Side-chain replacements in a minibinder against a Clostridium PTS EIIB protein

The target is a PTS EIIB type-3 domain-containing protein from Clostridium.

Target sequence: MKVLLLVCSGEIIASMLADKVKSNGGLYGIKIATQSFSSIKNKKSIEDFNSYDLLIIWTNVNLDFIKLSKNISYFDGILLTPTIRYILNSIESVVKNTNTFCEFIDVRNMVTMDGEGILKQIIVMIENK

Starting binder sequence: NEEDREFARALKKFLKFILKEYKKSKANGNEKKASQIREQMIHTINLIEQYADKDDTEIKEYIRKVREAIA

The two are predicted to dock like this:
């Protein structure tokens, strides 16, 4: 299973983007689960989804960076929306010297809520890891 | 520059989508969800104002209309 953190400017849009990606999993033979970052308490919270191929954990920019840093090894990657480009330095500090990638969602996919386009980006990012 | 103008235009499209979600939430009586979307709309408006050309009257007029709709 691969685990991604999706960070947006607000929780409502974050959860909607994650759900748009999830609904396209079947087209690629990929079982996708979504969950809020606030619901992740420990490694067992993630391991409950081990039957899935991809877990998308969504949150907003006011995320607990201490919690993220302590648990960074659980995440294969972090996806940022281009509306929050200003947090990149903070995210890069957390992923530095780790195996966790950090990438932006394409602005065209974000503005159209293109779940398939975002999923295609995710597949490429995971394959290039 | 042209990258900033393109980003501002993309953010305007995004604002149009979020406004629809705001209106749905208001119509459904979900005031908590509507309030959270409203905060994100204000953030998006501020980004548009930062990146748009100062003489882009079309974007400024659209922002004014959106601010009235969510007042």
């Amino acid at each position: 299973m691969k685990v991604l953190l999706l960070v947006c400017s607000g929780e409502i849009i974050a959860s909607m983007l994650a759900d748009k990606v999830k609904s396209n999993g079947g087209l690629y033979g990929i079982k996708i689960a979504t969950q809020s970052f606030s619901s992740i308490k420990n490694k067992k919270s993630i391991e409950d989804f081990n039957s899935y191929d991809l877990l998308i954990i969504w949150t907003n920019v006011n995320l607990d960076f201490i919690k993220l840093s302590k648990n960074i090894s659980y995440f294969d990657g972090i996806l940022l929306t281009p509306t929050i480009r200003y947090i990149l330095n903070s995210i890069e500090s957390v992923v530095k010297n780790t195996n966790t990638f950090c990438e932006f969602i394409d602005v065209r996919n974000m503005v159209t809520m293109d779940g398939e386009g975002i999923l295609k980006q995710i597949i490429v990012m995971i394959e290039n890891k | 520059n042209e990258e900033d103008r393109e980003f501002a235009r993309a953010l305007k499209k995004f604002l149009k989508f979020i406004l629809k979600e705001y209106k749905k939430s208001k119509a459904n009586g979900n005031e908590k969800k509507a309030s959270q979307i409203r905060e994100q709309m204000i953030h998006t408006i501020n980004l548009i104002e930062q990146y748009a050309d100062k003489d882009d009257t079309e974007i400024k007029e659209y922002i004014r209309k959106v601010r009235e709709a969510i007042a």

All structures and binding effects described here come from computation rather than measurement.

1. For the binder carrying K13L and Q40N, predicted association with the target is on par with the parent sequence, here the starting design. Binder position 13 makes no steady contact either way. The shorter amide of N40 keeps the hydrogen bond to target S9 and the contact with target I13, and adds packing against S9, while binder F14 loses target M110. Neither replacement is kept.

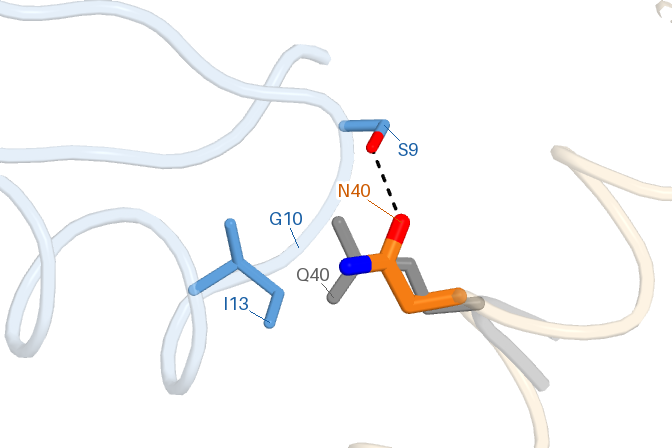
Q40N, with the old side chain in gray, the new one in orange, and target S9, G10 and I13 in blue. In every panel, a dashed line is a polar contact in that particular model; a bond that most other predictions lack is treated as absent in the text.

2. With F14L included, the binder is expected to underperform the parent sequence. F14, on helix 1, sits against a hydrophobic patch formed by target I13, M110 and V111. The variant cannot be placed reliably, but leucine is plausibly too small to cover that patch. F14 stays.

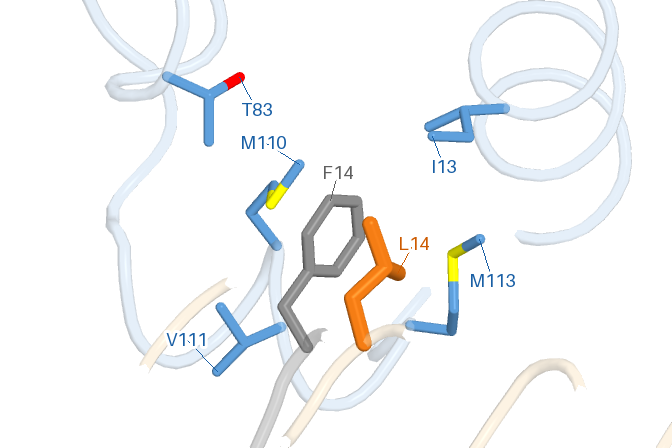
F14L among target I13, T83, M110, V111 and M113.

3. Predicted affinity for the variant with Q40N and L47T goes down. In the parent sequence, L47 on helix 2 rests against target T83; the variant has no well-defined binding mode. Since Q40N is tolerated alongside K13L, suspicion falls on the smaller, more polar threonine, although it is not tested alone. Both are dropped.

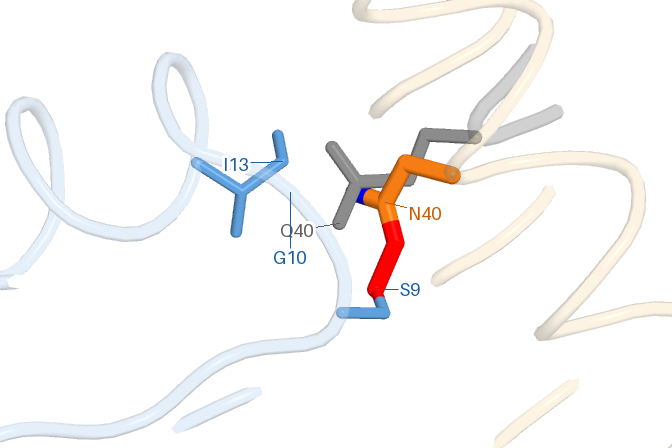
Q40N beside target S9, G10 and I13.

4. The computed verdict on F7L is that it is detrimental. The F7 ring on helix 1 lies against target P82 and V107, and with leucine the binder's placement becomes uncertain. Aromatic faces pack well on proline, so hydrophobicity alone may not suffice here. F7 is retained.

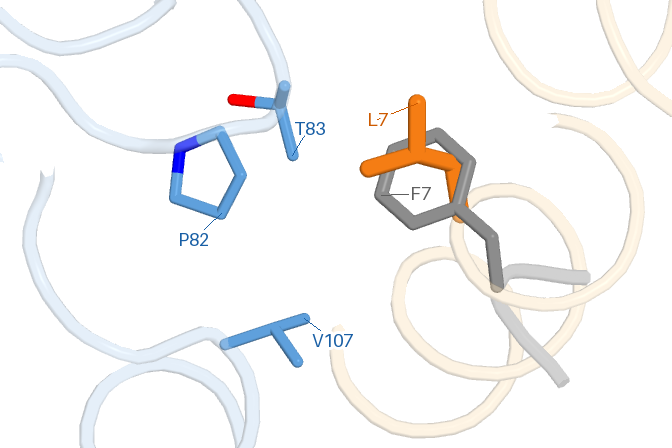
F7L near target P82, T83 and V107.

5. For the binder carrying K33L and L47A, modelled association is disfavored relative to the parent sequence. The original side chains, well apart on helix 2, touch target I12 and T83 respectively. Alanine may fall short of T83, but with paired replacements and no dependable model of the complex, the cause stays open. Neither is adopted.

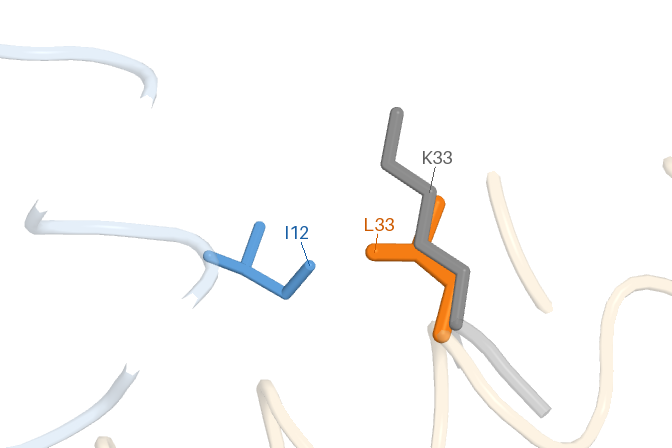
K33L next to target I12.

6. As long as Q40R is included, the binder is predicted to trail the parent sequence. Q40 hydrogen-bonds to target S9 and leans on target I13, whereas the arginine variant finds no convincing fit and is discarded. A long, positively charged side chain probably suits this loop poorly.

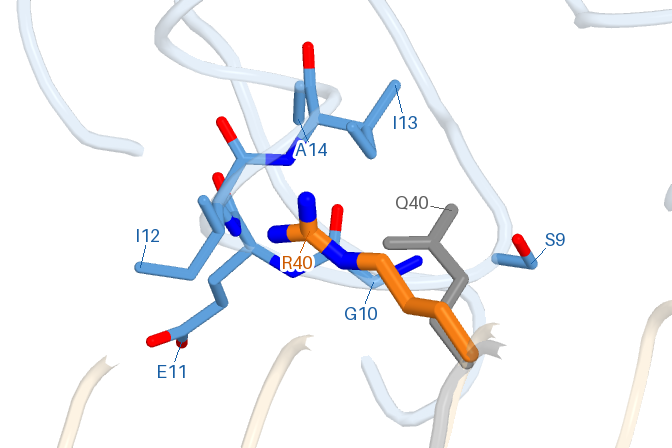
Q40R laid onto the earlier design's pose, with target residues S9 through A14.

7. Predicted affinity for the Q40E variant goes up sharply. Glutamate keeps the hydrogen bond to target S9 and the contact with target I13, and now also packs against S9 and hydrogen-bonds to the backbone of target G10. It has nearly the shape of glutamine, but both terminal atoms are acceptors and share a negative charge, which likely suits a loop offering hydroxyl and backbone NH donors. This variant becomes the parent sequence.

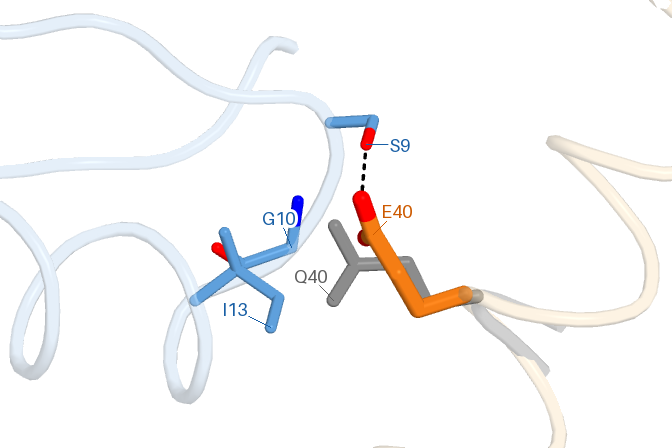
Q40E with target S9, G10 and I13.

8. E40L is computed to be strongly detrimental. Leucine cannot make the side-chain hydrogen bonds that glutamate forms with target S9 and G10, and the variant has no reliable docked position. Apparently a hydrophobic group near target I13 is no substitute, so E40 stays.

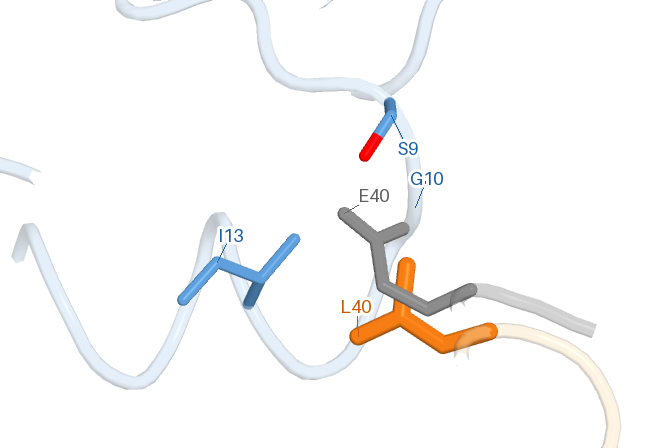
E40L beside target S9, G10 and I13.

9. For the binder carrying I37W and E40H, predicted association is heavily disfavored relative to the parent sequence. On helix 2, W37 extends the isoleucine's contact with target I12 to I13 and M16. H40 still bonds to target S9 but loses G10, and binder E21 and Q36 come away from target M16 and I12 respectively. The missing carboxylate, crowding by the indole, or both could be responsible. The pair is rejected.

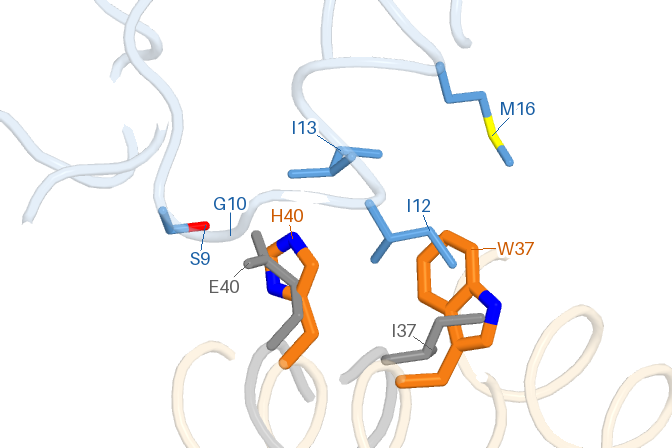
E40H and I37W with target S9, G10, I12, I13 and M16.

10. With K13I included, the binder is expected to outbind the parent sequence. The lysine on helix 1 has no steady partner, whereas isoleucine packs against target V111, probably widening the hydrophobic contact made by the binder's adjacent F14. K13I is carried forward with E40.

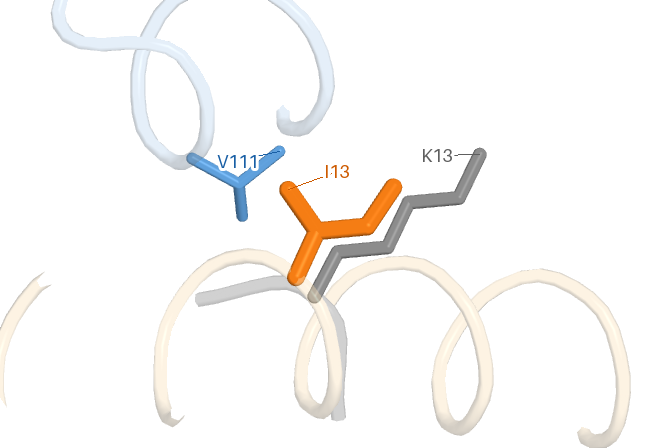
K13I next to target V111.

11. Predicted affinity for the variant with F17N and K33R rises. On helix 1, position 17 trades packing against target M16 and M113 for a hydrogen bond to the backbone of target V111. R33 touches target I12 as the lysine does. The new bond is an attractive explanation, but neither replacement is tested alone. Both enter the parent sequence.

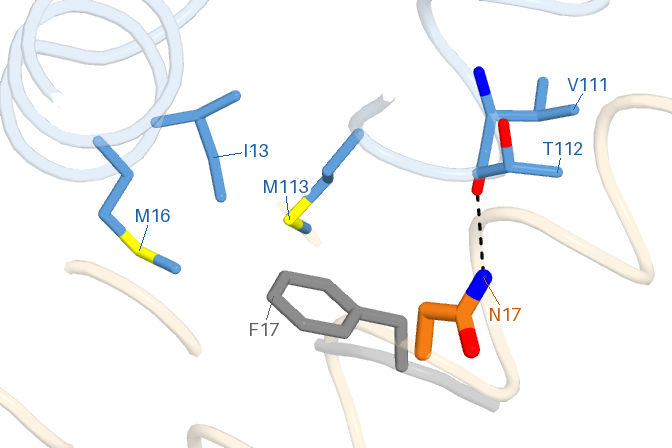
F17N among target I13, M16, V111, T112 and M113.

12. The computed verdict on H43Y is favorable. Both rings at this helix 2 position pack against target S9 and hydrogen-bond to the backbone of target T83. Binder E40 loses its packing against S9 but keeps its hydrogen bonds. These contacts do not explain the gain. Y43 is carried forward.

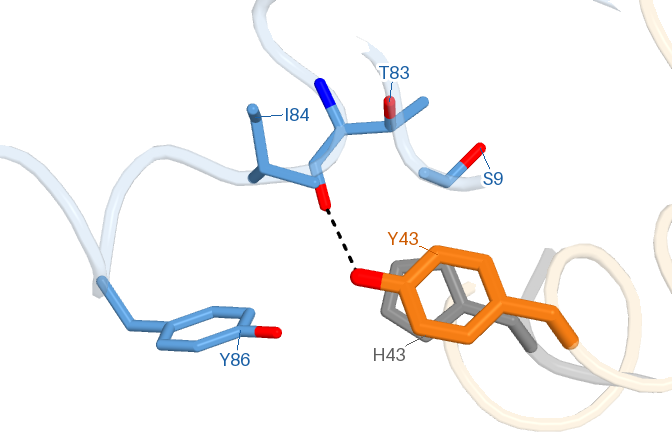
H43Y with target S9, T83, I84 and Y86.

13. For the binder carrying N28S, modelled association is about level with the parent sequence. Neither asparagine nor serine at this helix 1 position steadily engages the target, which fits an exchange of small polar residues away from the interface. N28 remains.

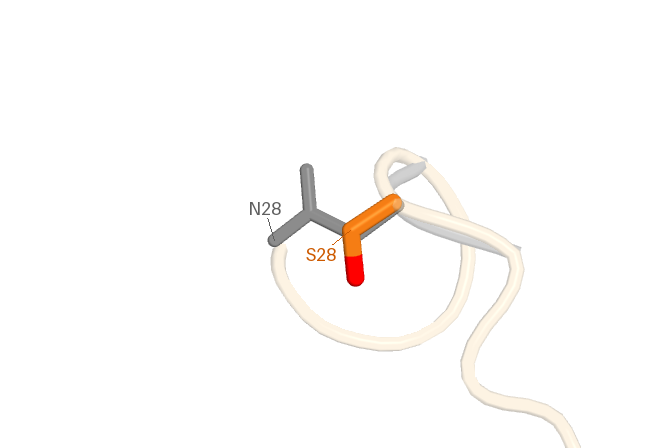
N28S, with no target residue close enough to be drawn.

14. With F14W and R33I included, the binder is predicted to track the parent sequence closely. W14 keeps the contacts with target I13, M110 and V111 and adds M113, while I33, like arginine, touches target I12. Both positions seem accommodating, although opposing effects could cancel. The parent sequence is unchanged.

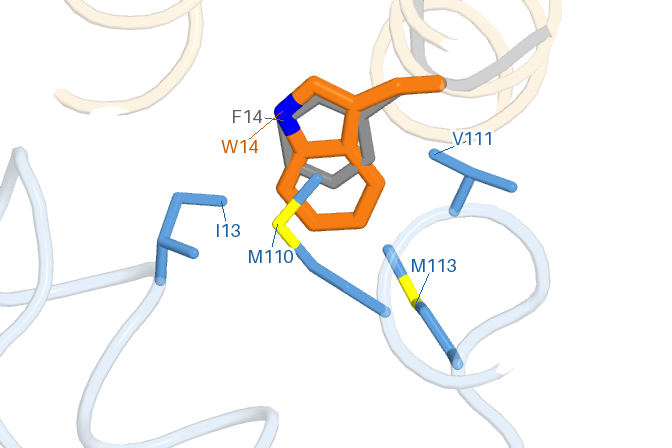
F14W among target I13, M110, V111 and M113.

15. Predicted affinity for the Y43V variant falls. Valine loses both the packing against target S9 and the hydrogen bond to target T83, presumably because it is short and has no polar tip. Binder I18 picks up a contact with target I13, apparently too little to compensate. Y43 stays.

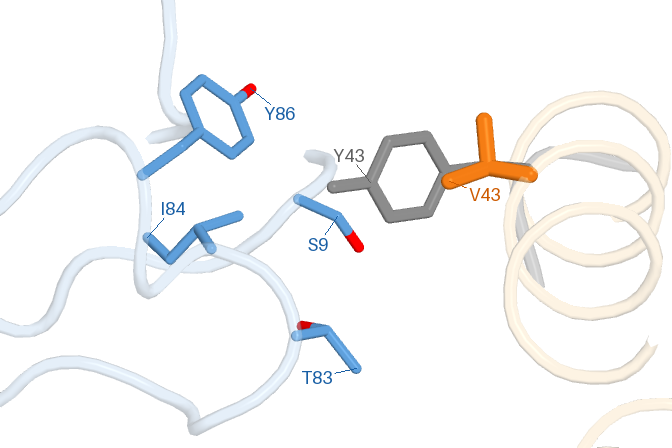
Y43V near target S9, T83, I84 and Y86.

16. F7R comes out of the calculation as severely detrimental. Arginine gives up the ring's contacts with target P82 and V107 and finds no lasting alternative. A flexible, charged side chain is probably a poor match for this nonpolar surface, and the variant is set aside.

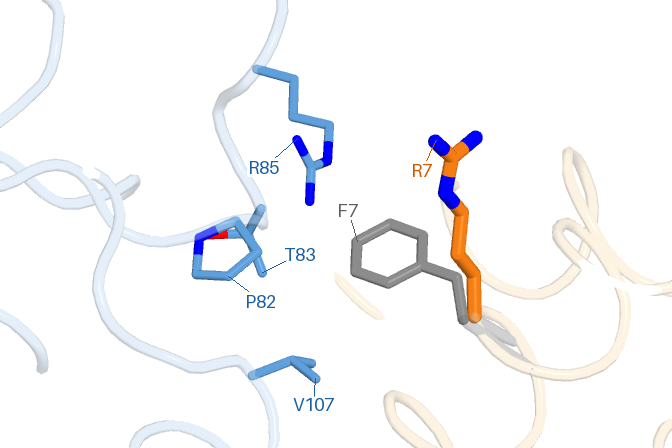
F7R with target P82, T83, R85 and V107.

17. For the binder carrying E40K, predicted association is far weaker than for the parent sequence. An ammonium group replaces the carboxylate that bonds to target S9 and G10, and no trustworthy arrangement of the complex emerges. As with arginine, this suggests that the loop needs an acceptor. E40 is retained.

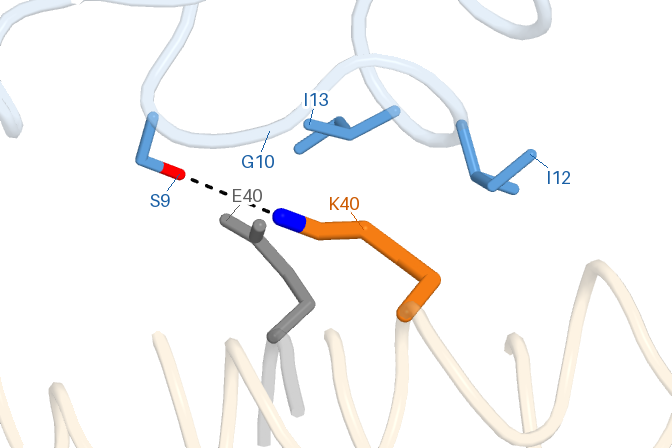
E40K beside target S9, G10, I12 and I13.

18. As long as F7I is included, the binder is expected to fall far behind the parent sequence. Isoleucine is hydrophobic, yet it holds neither target P82 nor V107. Together with the leucine and arginine variants, this points to a need for the reach and flat face of the ring. F7 stays.

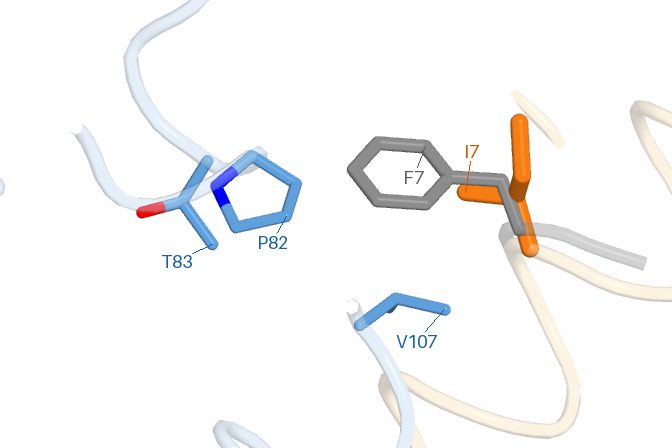
F7I near target P82, T83 and V107.

19. Predicted affinity for the variant with R33H and E40Y drops steeply. In the parent sequence R33 touches target I12 and E40 bonds to target S9 and G10; the variant's placement is too uncertain to assign contacts. Exchanging the carboxylate for a bulky ring is the likelier cause, given the other results at position 40, but R33H may contribute. Neither is kept.

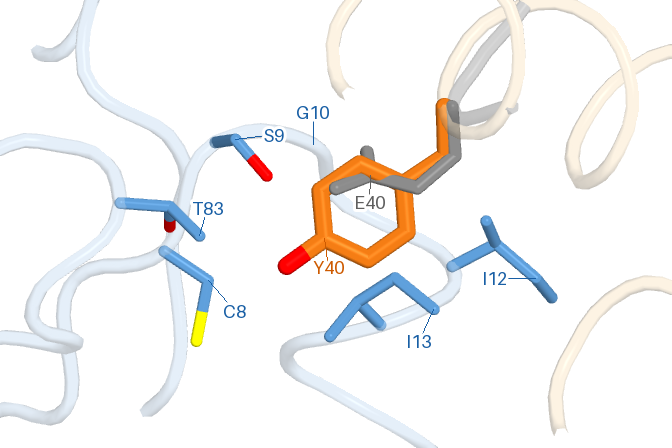
E40Y laid onto the earlier design's pose, with target C8, S9, G10, I12, I13 and T83.

The best design overall carries K13I, F17N, K33R, Q40E and H43Y. It is predicted to bind far better than the starting design, and its interface is modelled with confidence.

Final binder sequence: NEEDREFARALKIFLKNILKEYKKSKANGNEKRASQIREEMIYTINLIEQYADKDDTEIKEYIRKVREAIA

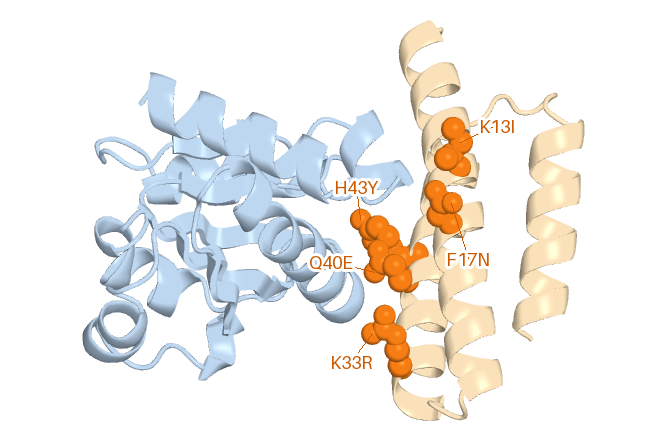
The whole final complex, with the target in pale blue, the binder in pale orange, and side chains that differ from the start as orange spheres.

Against this target, the predictions favor a hydrogen-bonding anchor on helix 2 paired with aromatic packing on helix 1. The anchor is glutamate at binder position 40, bonded to target S9 and the G10 backbone. One turn along, at 43, tyrosine is preferred to histidine, and both reach the backbone of target T83. Helix 1 does best with phenylalanine at 7 against target P82 and V107, an aromatic ring at 14 over target I13, M110 and V111, and isoleucine at its own position 13 against target V111.

Around these, binder N17, which bonds to the target backbone, and R33 are favored as a pair. Binder R33, Q36 and I37 surround target I12, while binder E21 meets target M16 and binder L47 meets target T83. The predictions argue against positive or nonpolar side chains at binder position 40, and against giving up the rings at 7, 14 or 43. Rings at 40 and smaller residues at 47 also look unfavorable, though that evidence comes only from paired replacements.